# Interface substitutions in a minibinder against a Eubacteriales integrase family protein

Target sequence: MNRKKSQKKLFFSKTLEFLEHYLPDQVLKSRNTVETYRDALTVFRRYVTDIRHLSIRSFGFEDCTHDFLLSYIEFLKQSGNAETTCNNRLAAIRAYLWYAADSDISLQTVALTASRVPFLKVPKLTREVISEEALKALLTAPPHTKIGQRDQLILILLYDSAIRVSELLSLDVSSVNLNAEIPYLRIYGKGDKERIVAITEKTVRHLKNYLNLYHPTIIPDLPLIYTMIKGRKDRMSVGNVERIIKKYASQIRSQYPDFPEHCYPHMLRRTRATNLYQDGTELELVSRILGHSSTETTRIYAVPSIEMMRKAMETGSLSTDEKPLWPDDEEEMARICGLR

Starting binder sequence: GRKQRRLLEKISEMIDFTREERRKSKDPEEREDFRMAEEALEEYYFIIEVNGGVSEEDFKKLEFYLVLNFMDVEAGDEGTRYLFELQDIYEED

Co-folded model of the target and the binder:
């Protein structure tokens, strides 16, 4: 008869002290963090009582085994929780157990055991971006007509230069500097701040073709992108550009199941920024290309040279500049037409 | 330690910032951008607090994610200032 053995150390016996005193008062955790721990421990308590049919009054620290925690994580997954939520639930239990072990060395084995339960593979922090294949299809979807070439230029400029649609529509003919040693666009962003964005040689070719079609007489103050309204060349609206993108996205979406359901103009900027960064462009340079700069963002780093920007923009460019608007030979043309 | 505390304090300021800007915004896309930024900041706050830090590789993922979420929102320059302050703290010693 061993009724006199030492009392079982109950798992939940220290949770109130942990949540009400240790976290807020001793380690100065925010109210939001404390509530995250409270929620996590509450979910675990409900698993113990409602799923495993055990009692708070009998569930000890030694009952929190490696296999018990693996079963708990599996339960959380099958309940529909994201992997990050499951990991946060486990992390809270680990932190609580280390807290308990700090004041009671006999609990170090339990804390170590919990620390060996692996975290689930966390989903990457991802933005909705357009795949390389889908992007090429989008940029080449406009037909070989006058209007199609304008539409293609709009898509190419939005992607390759990563500029805002409002900035694109505010460009004048004089904003385009194709004869400089390194061709560029002059852009006025937020707060009337000017920036320059280098453009690729292949984007220059598209711009030259566009200028020949839409600006045969160079008038510097005219809008680069325009519609004809009552005989005037008026700036195109944001809504018009959104319709252009939607039109061409709808033509290719069936071929690319992972294509974003809603493809807005800034999706092209997000895709370009992601490609620049993944190809090794420093975050600071990506931020400046995107026009995030303020007086605060230039405090430590020199303003990038136009040559540095040009090199970055050449990396990861998916404009149509490597492929002509139409093929160089008859076999390619037949294939694009769906023939042999 | 001291570096960890400073990181967590700055992330907490950024969480408060994203919550307030989301509350003020009437643009659904801007509200979603701030929601995603808040979620990422809360996740990293918790991981740094529990594990005592975060690897350089994972910290750079957070940095880039926040750049994408701040690039087209009204208060994006202020968000970017927070991010560079956080980066400076991370790179100490």
């Amino acid at each position: 008869m061993n009724r006199k053995k030492s009392q079982k150390k109950l798992f939940f016996s220290k949770t109130l002290e942990f949540l009400e005193h240790y976290l807020p008062d001793q380690v100065l955790k925010s109210r939001n963090t404390v509530e995250t721990y409270r929620d996590a421990l509450t979910v675990f308590r409900r698993y113990v009582t409602d799923i495993r049919h055990l009692s708070i009054r009998s569930f000890g620290f030694e009952d929190c085994t490696h296999d018990f925690l693996l079963s708990y994580i599996e339960f959380l997954k099958q309940s529909g929780n994201a992997e990050t939520t499951c990991n946060n639930r486990l992390a809270a239990i680990r932190a609580y157990l280390w807290y308990a072990a700090d004041s009671d060395i006999s609990l170090q084995t339990v804390a170590l055991t919990a620390s060996r339960v692996p975290f689930l593979k966390v989903p990457k922090l991802t933005r909705e971006v357009i795949s390389e294949e889908a992007l090429k299809a989008l940029l080449t979807a406009p037909p070989h007509t006058k209007i199609g070439q304008r539409d293609q230029l709009i898509l190419i400029l939005l992607y390759d230069s990563a500029i805002r649609v409002s900035e694109l529509l505010s460009l004048d003919v004089s904003s385009v500097n194709l004869n400089a040693e390194i061709p560029y666009l002059r852009i006025y962003g937020k707060g009337d701040k000017e920036r320059i964005v280098a453009i690729t040689e292949k984007t220059v070719r598209h711009l030259k073709n566009y200028l020949n079609l839409y600006h045969p007489t160079i008038i510097p103050d005219l809008p680069l992108i325009y519609t004809m309204i009552k005989g005037r060349k008026d700036r195109m609206s944001v809504g018009n550009v959104e319709r252009i993108i939607k039109k061409y996205a709808s033509q290719i979406r069936s071929q690319y199941p992972d294509f974003p359901e809603h493809c807005y103009p800034h999706m092209l900027r997000r895709t370009r920024a992601t490609n620049l960064y993944q190809d090794g462009t420093e975050l600071e340079l990506v931020s400046r290309i995107l026009g995030h700069s303020s007086t605060e963002t230039t405090r430590i780093y020199a303003v990038p040279s136009i040559e540095m920007m040009r090199k970055a923009m050449e990396t990861g460019s998916l404009s149509t500049d490597e492929k002509p608007l139409w093929p160089d030979d008859e076999e390619e043309m037949a294939r694009i037409c769906g023939l042999r | 330690g001291r570096k960890q505390r400073r990181l967590l304090e700055k992330i907490s300021e950024m969480i408060d910032f994203t919550r307030e800007e989301r509350r003020k915004s009437k643009d659904p896309e801007e509200r979603e951008d701030f929601r995603m930024a808040e979620e990422a900041l809360e996740e990293y706050y918790f991981i740094i607090e529990v594990n005592g830090g975060v690897s350089e590789e994972d910290f750079k993922k957070l940095e880039f994610y926040l750049v994408l979420n701040f690039m087209d929102v009204e208060a994006g320059d202020e968000g970017t200032r927070y991010l560079f302050e956080l980066q400076d703290i991370y790179e100490e010693d």

The 93-residue binder meets the integrase mainly through helix 3, where Phe64 rests against target Ala273, Thr274, Tyr277 and Leu283. Helix 2 reaches the target loop carrying Leu125 and Arg127, and helix 4 lies beside target Thr297 and Arg299.

Nothing here is measured: all structures and effects on binding are computed. Each mutant is made from, and compared with, the baseline, the best design so far. Residues belong to the binder unless marked as the target's.

## Helix 4 and the target's His292 loop

Thr80Met replaces a helix 4 threonine that touches target Thr297. Under this substitution, the interface is predicted to become much stronger, and the mutant becomes the baseline. Met80 lies against target His292, while Met71 and Glu74 gain backbone hydrogen bonds to target Arg269 and Lys190, respectively. The longer, flexible side chain probably seats this region more snugly.

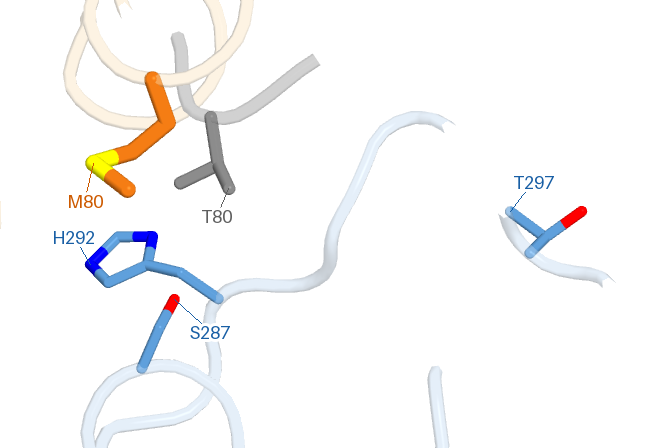
Thr80Met with target Ser287, His292 and Thr297, showing the old side chain in gray, the new in orange and target residues in blue. These views use one predicted model apiece and draw its polar contacts as dashes; the text counts only contacts that most of the models share.

## Helices 1 and 2 and neighboring contacts

In Glu43Asp + Tyr44Glu + Asp88Tyr, the only steady contact at stake joins Tyr44 to target Leu125. Predicted binding is far worse than the baseline's. The binder shifts, and Asp43 pairs with target Lys124, but Glu44 finds no partner. A carboxylate is probably a poor replacement for a ring beside leucine.

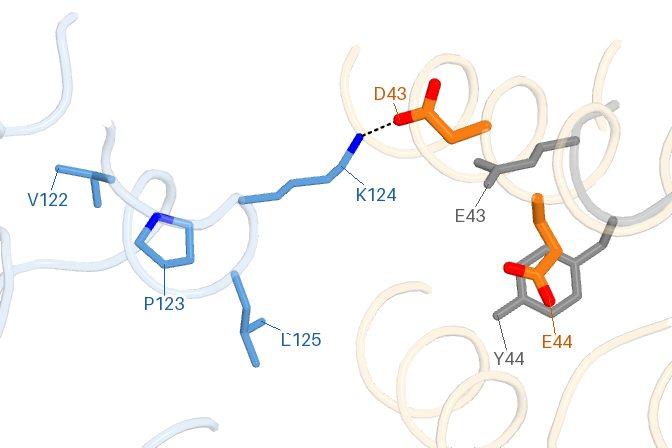
Glu43Asp + Tyr44Glu beside target Val122, Pro123, Lys124 and Leu125.

Asp16Ser + Phe46Glu + Asn69Gln alters two largely unengaged residues and Asn69, which hydrogen-bonds to target Arg127. Versus the baseline, the mutant is expected to bind worse. In a shifted pose, Glu46 forms a salt bridge with target Lys121, while Gln69 only grazes target Arg270. The new bridge may not repay the lost hydrogen bond.

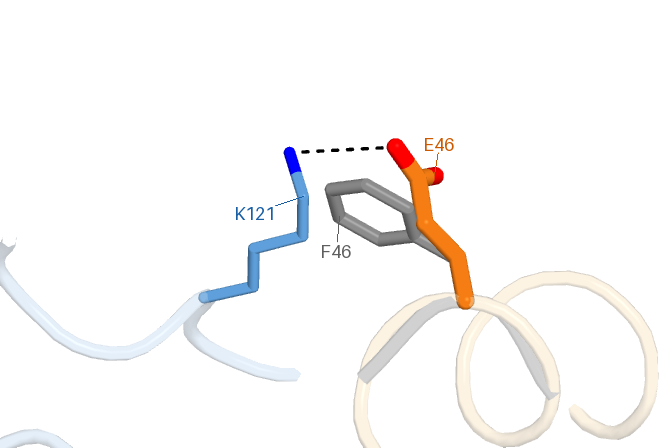
Phe46Glu near target Lys121, with the old binder overlaid on the new pose.

Arg23Leu removes a helix 1 charge that has no lasting target contact. Its modelled effect is reduced engagement. Leu23 is also unengaged, although the binder moves and Asp33 gains a salt bridge to target Arg270. The contacts do not explain the decline.

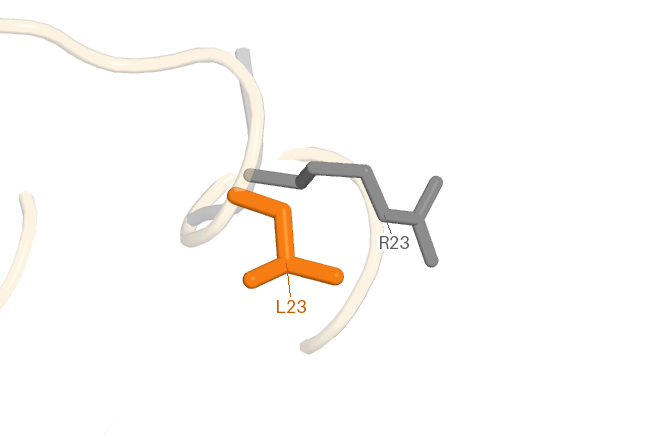
Arg23Leu, with the old binder overlaid on the new pose and no target residue close enough to draw.

## Helix 3 and the following loop

Phe64Met + Met71Gln + Met80Ile changes three packing residues: Phe64 meets target Ala273, Thr274 and Tyr277; Met71 meets target Arg269, Arg270 and Leu290; and Met80 meets target His292. The interface is predicted to become much weaker. The binder cannot be placed reliably, plausibly because three nonpolar contacts are disturbed together.

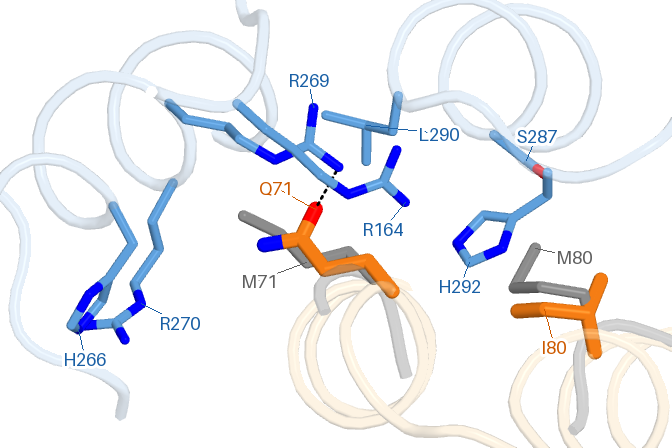
Met71Gln + Met80Ile among target residues including Arg269, Arg270, Leu290 and His292.

Asp33Ala + Glu42Arg + Val67Arg involves Asp33's salt bridge to target Arg127, the unengaged Glu42, and Val67's contact with target Leu283. Computed binding is far worse than the baseline's, and no dependable pose emerges. Removing two acids and adding two arginines probably suits this basic site badly, especially with one arginine facing leucine.

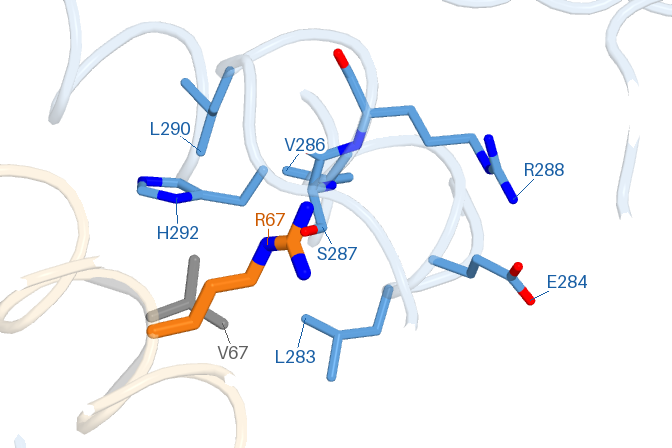
Val67Arg overlaid on the earlier pose, near target Leu283, Val286, Ser287 and Leu290.

Arg23Glu + Glu74Arg + Phe84Tyr changes the free Arg23, the loop residue with a backbone hydrogen bond to target Lys190, and a helix 4 ring touching target Ser294. Versus the baseline, it is predicted to bind far worse. None of the new residues holds a contact, and the displaced binder loses Asp33's bridge to target Arg127. Repulsion between Arg74 and target Lys190 may contribute.

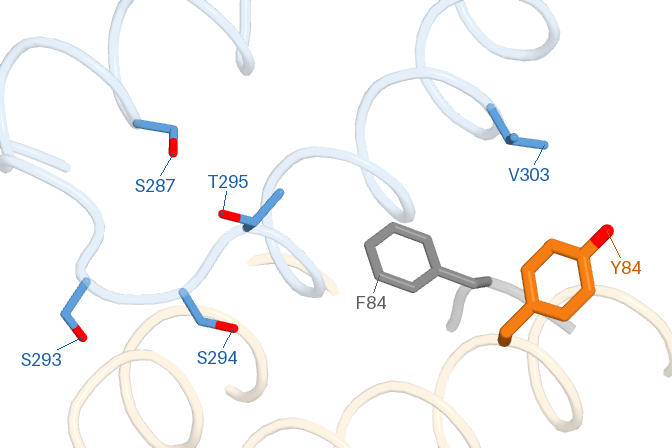
Phe84Tyr near target Ser287, Ser293, Ser294, Thr295 and Val303.

Gln4Glu + Ser12Ala + Glu74Asp alters two helix 1 residues without steady contacts and shortens the acid beside target Lys190. The modelled effect is sharply reduced engagement. Asp74 only brushes that lysine, and Met71 loses its backbone bond to target Arg269. Negative charge alone may therefore be insufficient at position 74, although this substitution is not isolated.

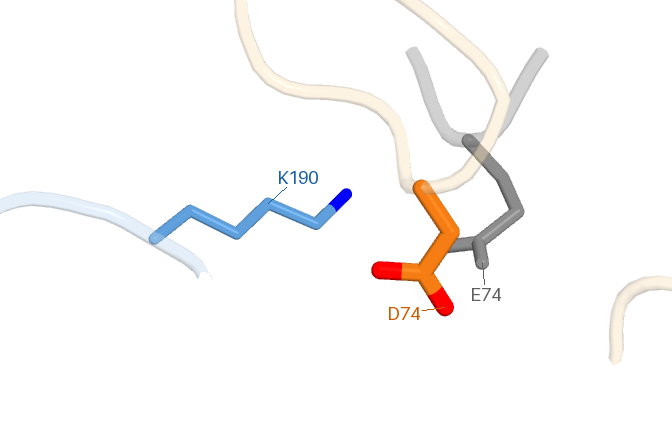
Glu74Asp beside target Lys190.

Ser12Ala + Phe70Arg + Phe84Tyr replaces the free serine and two rings, Phe70 grazing target His292 and Phe84 touching target Ser294. Under these substitutions, the interface is expected to weaken. The pose changes, Tyr84 is unengaged, and Arg70 sits near target Arg164, where the like charges probably repel.

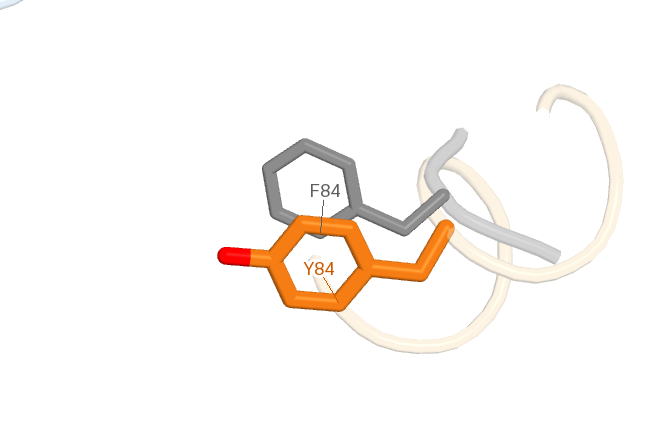
Phe84Tyr, with the old binder overlaid on the new pose and no target residue within drawing range.

Glu42Thr + Lys61Phe + Met71Gln changes two peripheral residues and the methionine lying against target Arg269, Arg270 and Leu290. Predicted binding is worse than the baseline's. Phe61 meets target Lys124 and Leu125 in a shifted pose, but Gln71 no longer packs against either arginine. Methionine may fit their aliphatic stems better than a polar amide does.

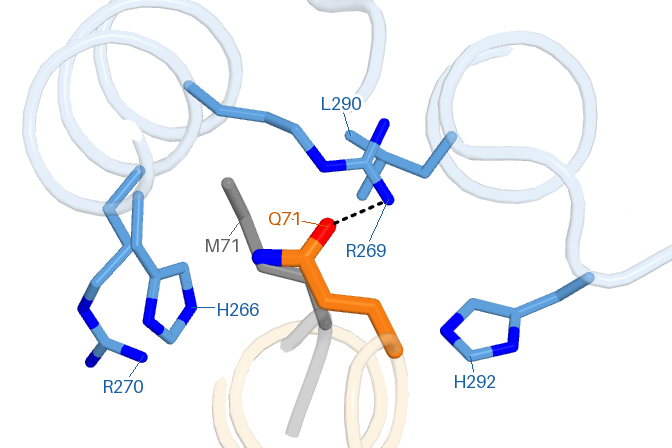
Met71Gln with target His266, Arg269, Arg270, Leu290 and His292.

## Contacts with target Leu125 and Arg269

Ala40Val enlarges a helix 2 residue that rests on target Leu125. Versus the baseline, this single substitution is predicted to bind worse. The binder shifts: Val40 and Tyr44 lose the leucine, and Asp33 and Met36 lose target Arg127. The branched side chain seems too bulky for this close approach.

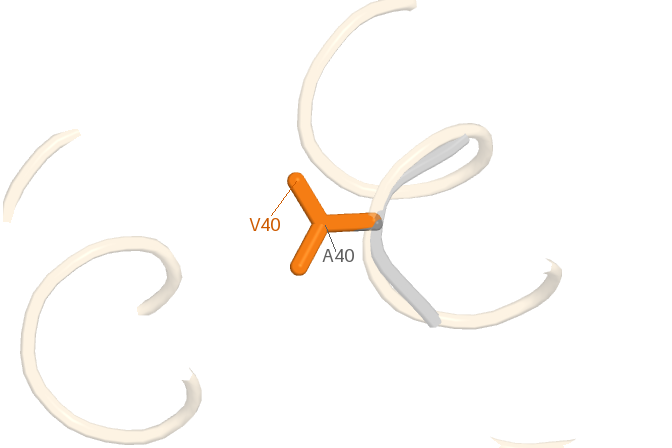
Ala40Val, with the old binder overlaid on the new pose and no target residue near enough to show.

Asp16Arg + Glu43Asn + Asp72Leu removes three acids, two with glancing contacts and Asp72 with a salt bridge to target Arg269. Computed engagement falls steeply, and the binder has no reliable placement. The missing bridge and the overall loss of negative charge are both plausible causes.

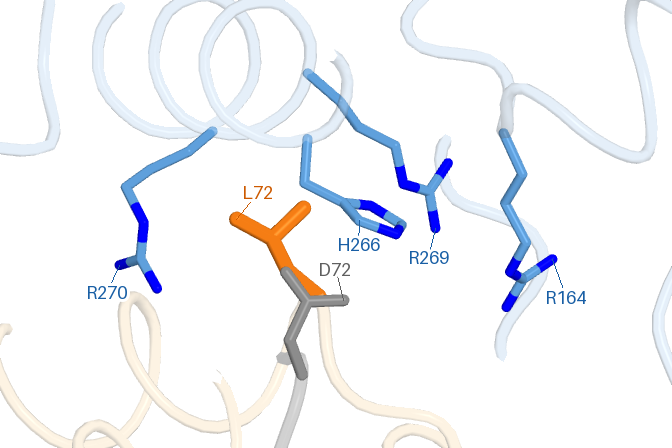
Asp72Leu among target Arg164, His266, Arg269 and Arg270.

## The target's Leu283 patch and the helix 2 flank

Ile11Leu + Phe46Asn + Val67Phe changes two unengaged residues and the valine on target Leu283. The interface is predicted to become stronger, and all three substitutions enter the baseline. Phe67 spans target Leu283, Val286, Ser287 and Leu290, and the adjusted pose brings Phe84 against target Ser287. Broader packing may explain the gain, though indirect effects of Leu11 and Asn46 remain possible.

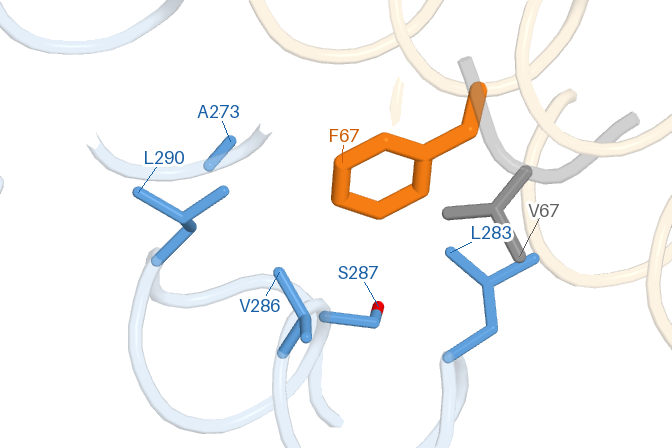
Val67Phe with target Ala273, Leu283, Val286, Ser287 and Leu290.

Glu43Asp + Glu63Gln + Phe67Ile replaces that ring, along with Glu43, which skims target Val122, and Glu63, which touches target Leu283. Modelled binding is far worse than the new baseline's. Gln63 and Ile67 contact only target Leu283, while Tyr65 and Leu68 slip off target Arg127. The wider shift in pose may matter as much as the smaller side chain.

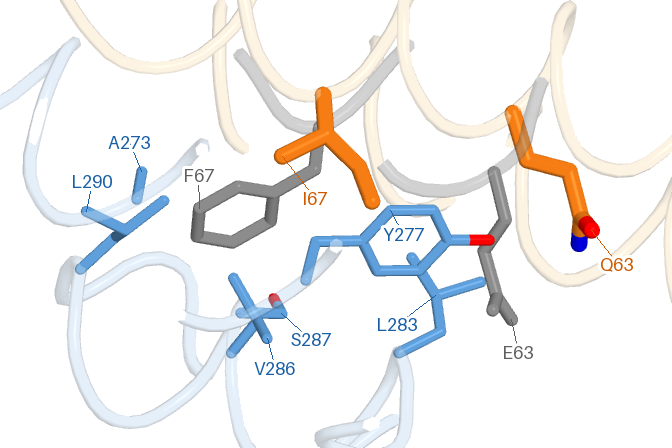
Phe67Ile + Glu63Gln near target Tyr277, Leu283, Val286, Ser287 and Leu290.

Asn46Phe + Glu63Leu + Phe67Val returns the unengaged Asn46 and the broadly packed Phe67 to their starting identities and replaces the acid on target Leu283. Versus the baseline, it is predicted to bind better and is carried forward. Leu63 and Val67 both touch target Leu283. The binder moves, settling Phe46 against target Thr36, Tyr37, Asn88 and Ala91 and letting Glu49 hydrogen-bond to target Tyr37. Leucine probably suits the nonpolar patch better than glutamate. Phe46 had no steady contact earlier, so its contribution seems to depend on the pose.

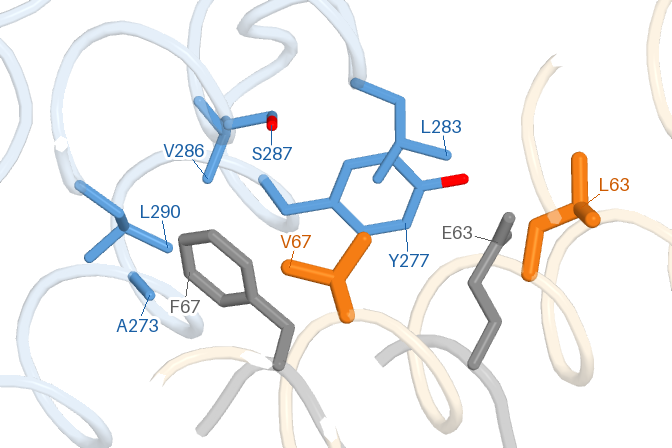
Phe67Val + Glu63Leu near target Tyr277, Leu283, Val286, Ser287 and Leu290.

Met36Arg + Glu49Trp + Asp72Thr changes the partners of target Arg127, Tyr37 and Arg269, respectively. The predicted effect is greatly reduced engagement, with no trustworthy pose. Likely reasons include a positive charge beside target Arg127 and, again, removal of Asp72's salt bridge.

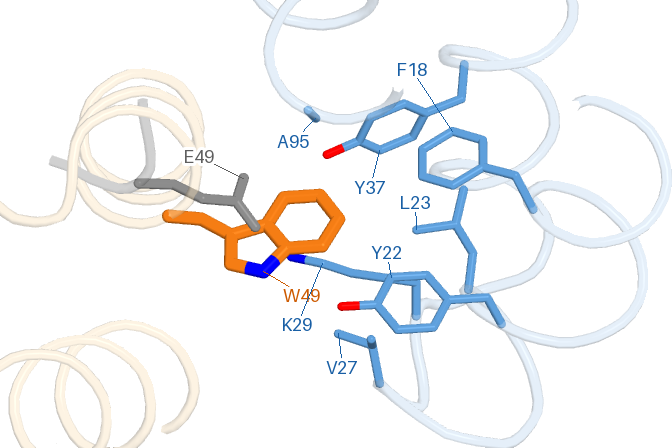
Glu49Trp among target residues including Phe18, Tyr22, Lys29 and Tyr37.

## The whole interface

The best design carries Ile11Leu + Glu63Leu + Thr80Met. Its interface is modelled with confidence, and it is predicted to bind far better than the start.

Final binder sequence: GRKQRRLLEKLSEMIDFTREERRKSKDPEEREDFRMAEEALEEYYFIIEVNGGVSEEDFKKLLFYLVLNFMDVEAGDEGMRYLFELQDIYEED

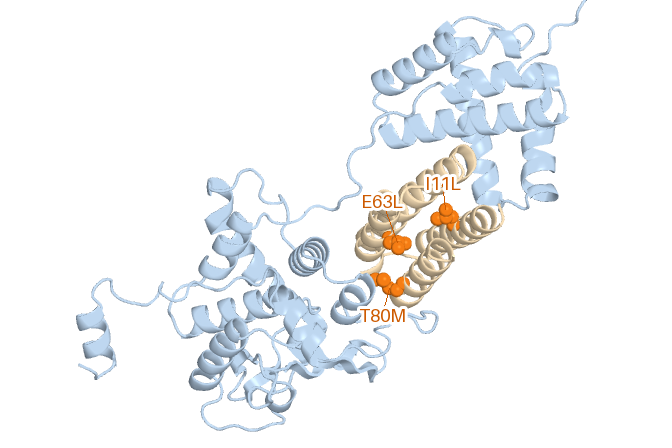
The final complex, with the target pale blue, the binder pale orange and side chains that differ from the start as orange spheres.

The predictions favor a nonpolar helix 3 face, with Leu63, Phe64 and Val67 around target Leu283 and Met71 against target Arg269, Arg270 and Leu290. Position 67 accepts valine or phenylalanine, depending on the accompanying substitutions. Met80, on target His292, is the only improvement shown in isolation. On helix 2, they favor a small Ala40 and an aromatic Tyr44 beside target Leu125, with Phe46 reaching target Tyr37.

Around this packing, the favored designs keep Asp33 and Asn69 paired with target Arg127, Asp72 with target Arg269, and glutamate at position 74. The predictions disfavor removing these acids, adding arginine near the target's basic residues or making the packing residues polar, although most of that evidence comes from combined substitutions. Even a residue without steady contacts, such as Arg23, cannot be assumed free to change.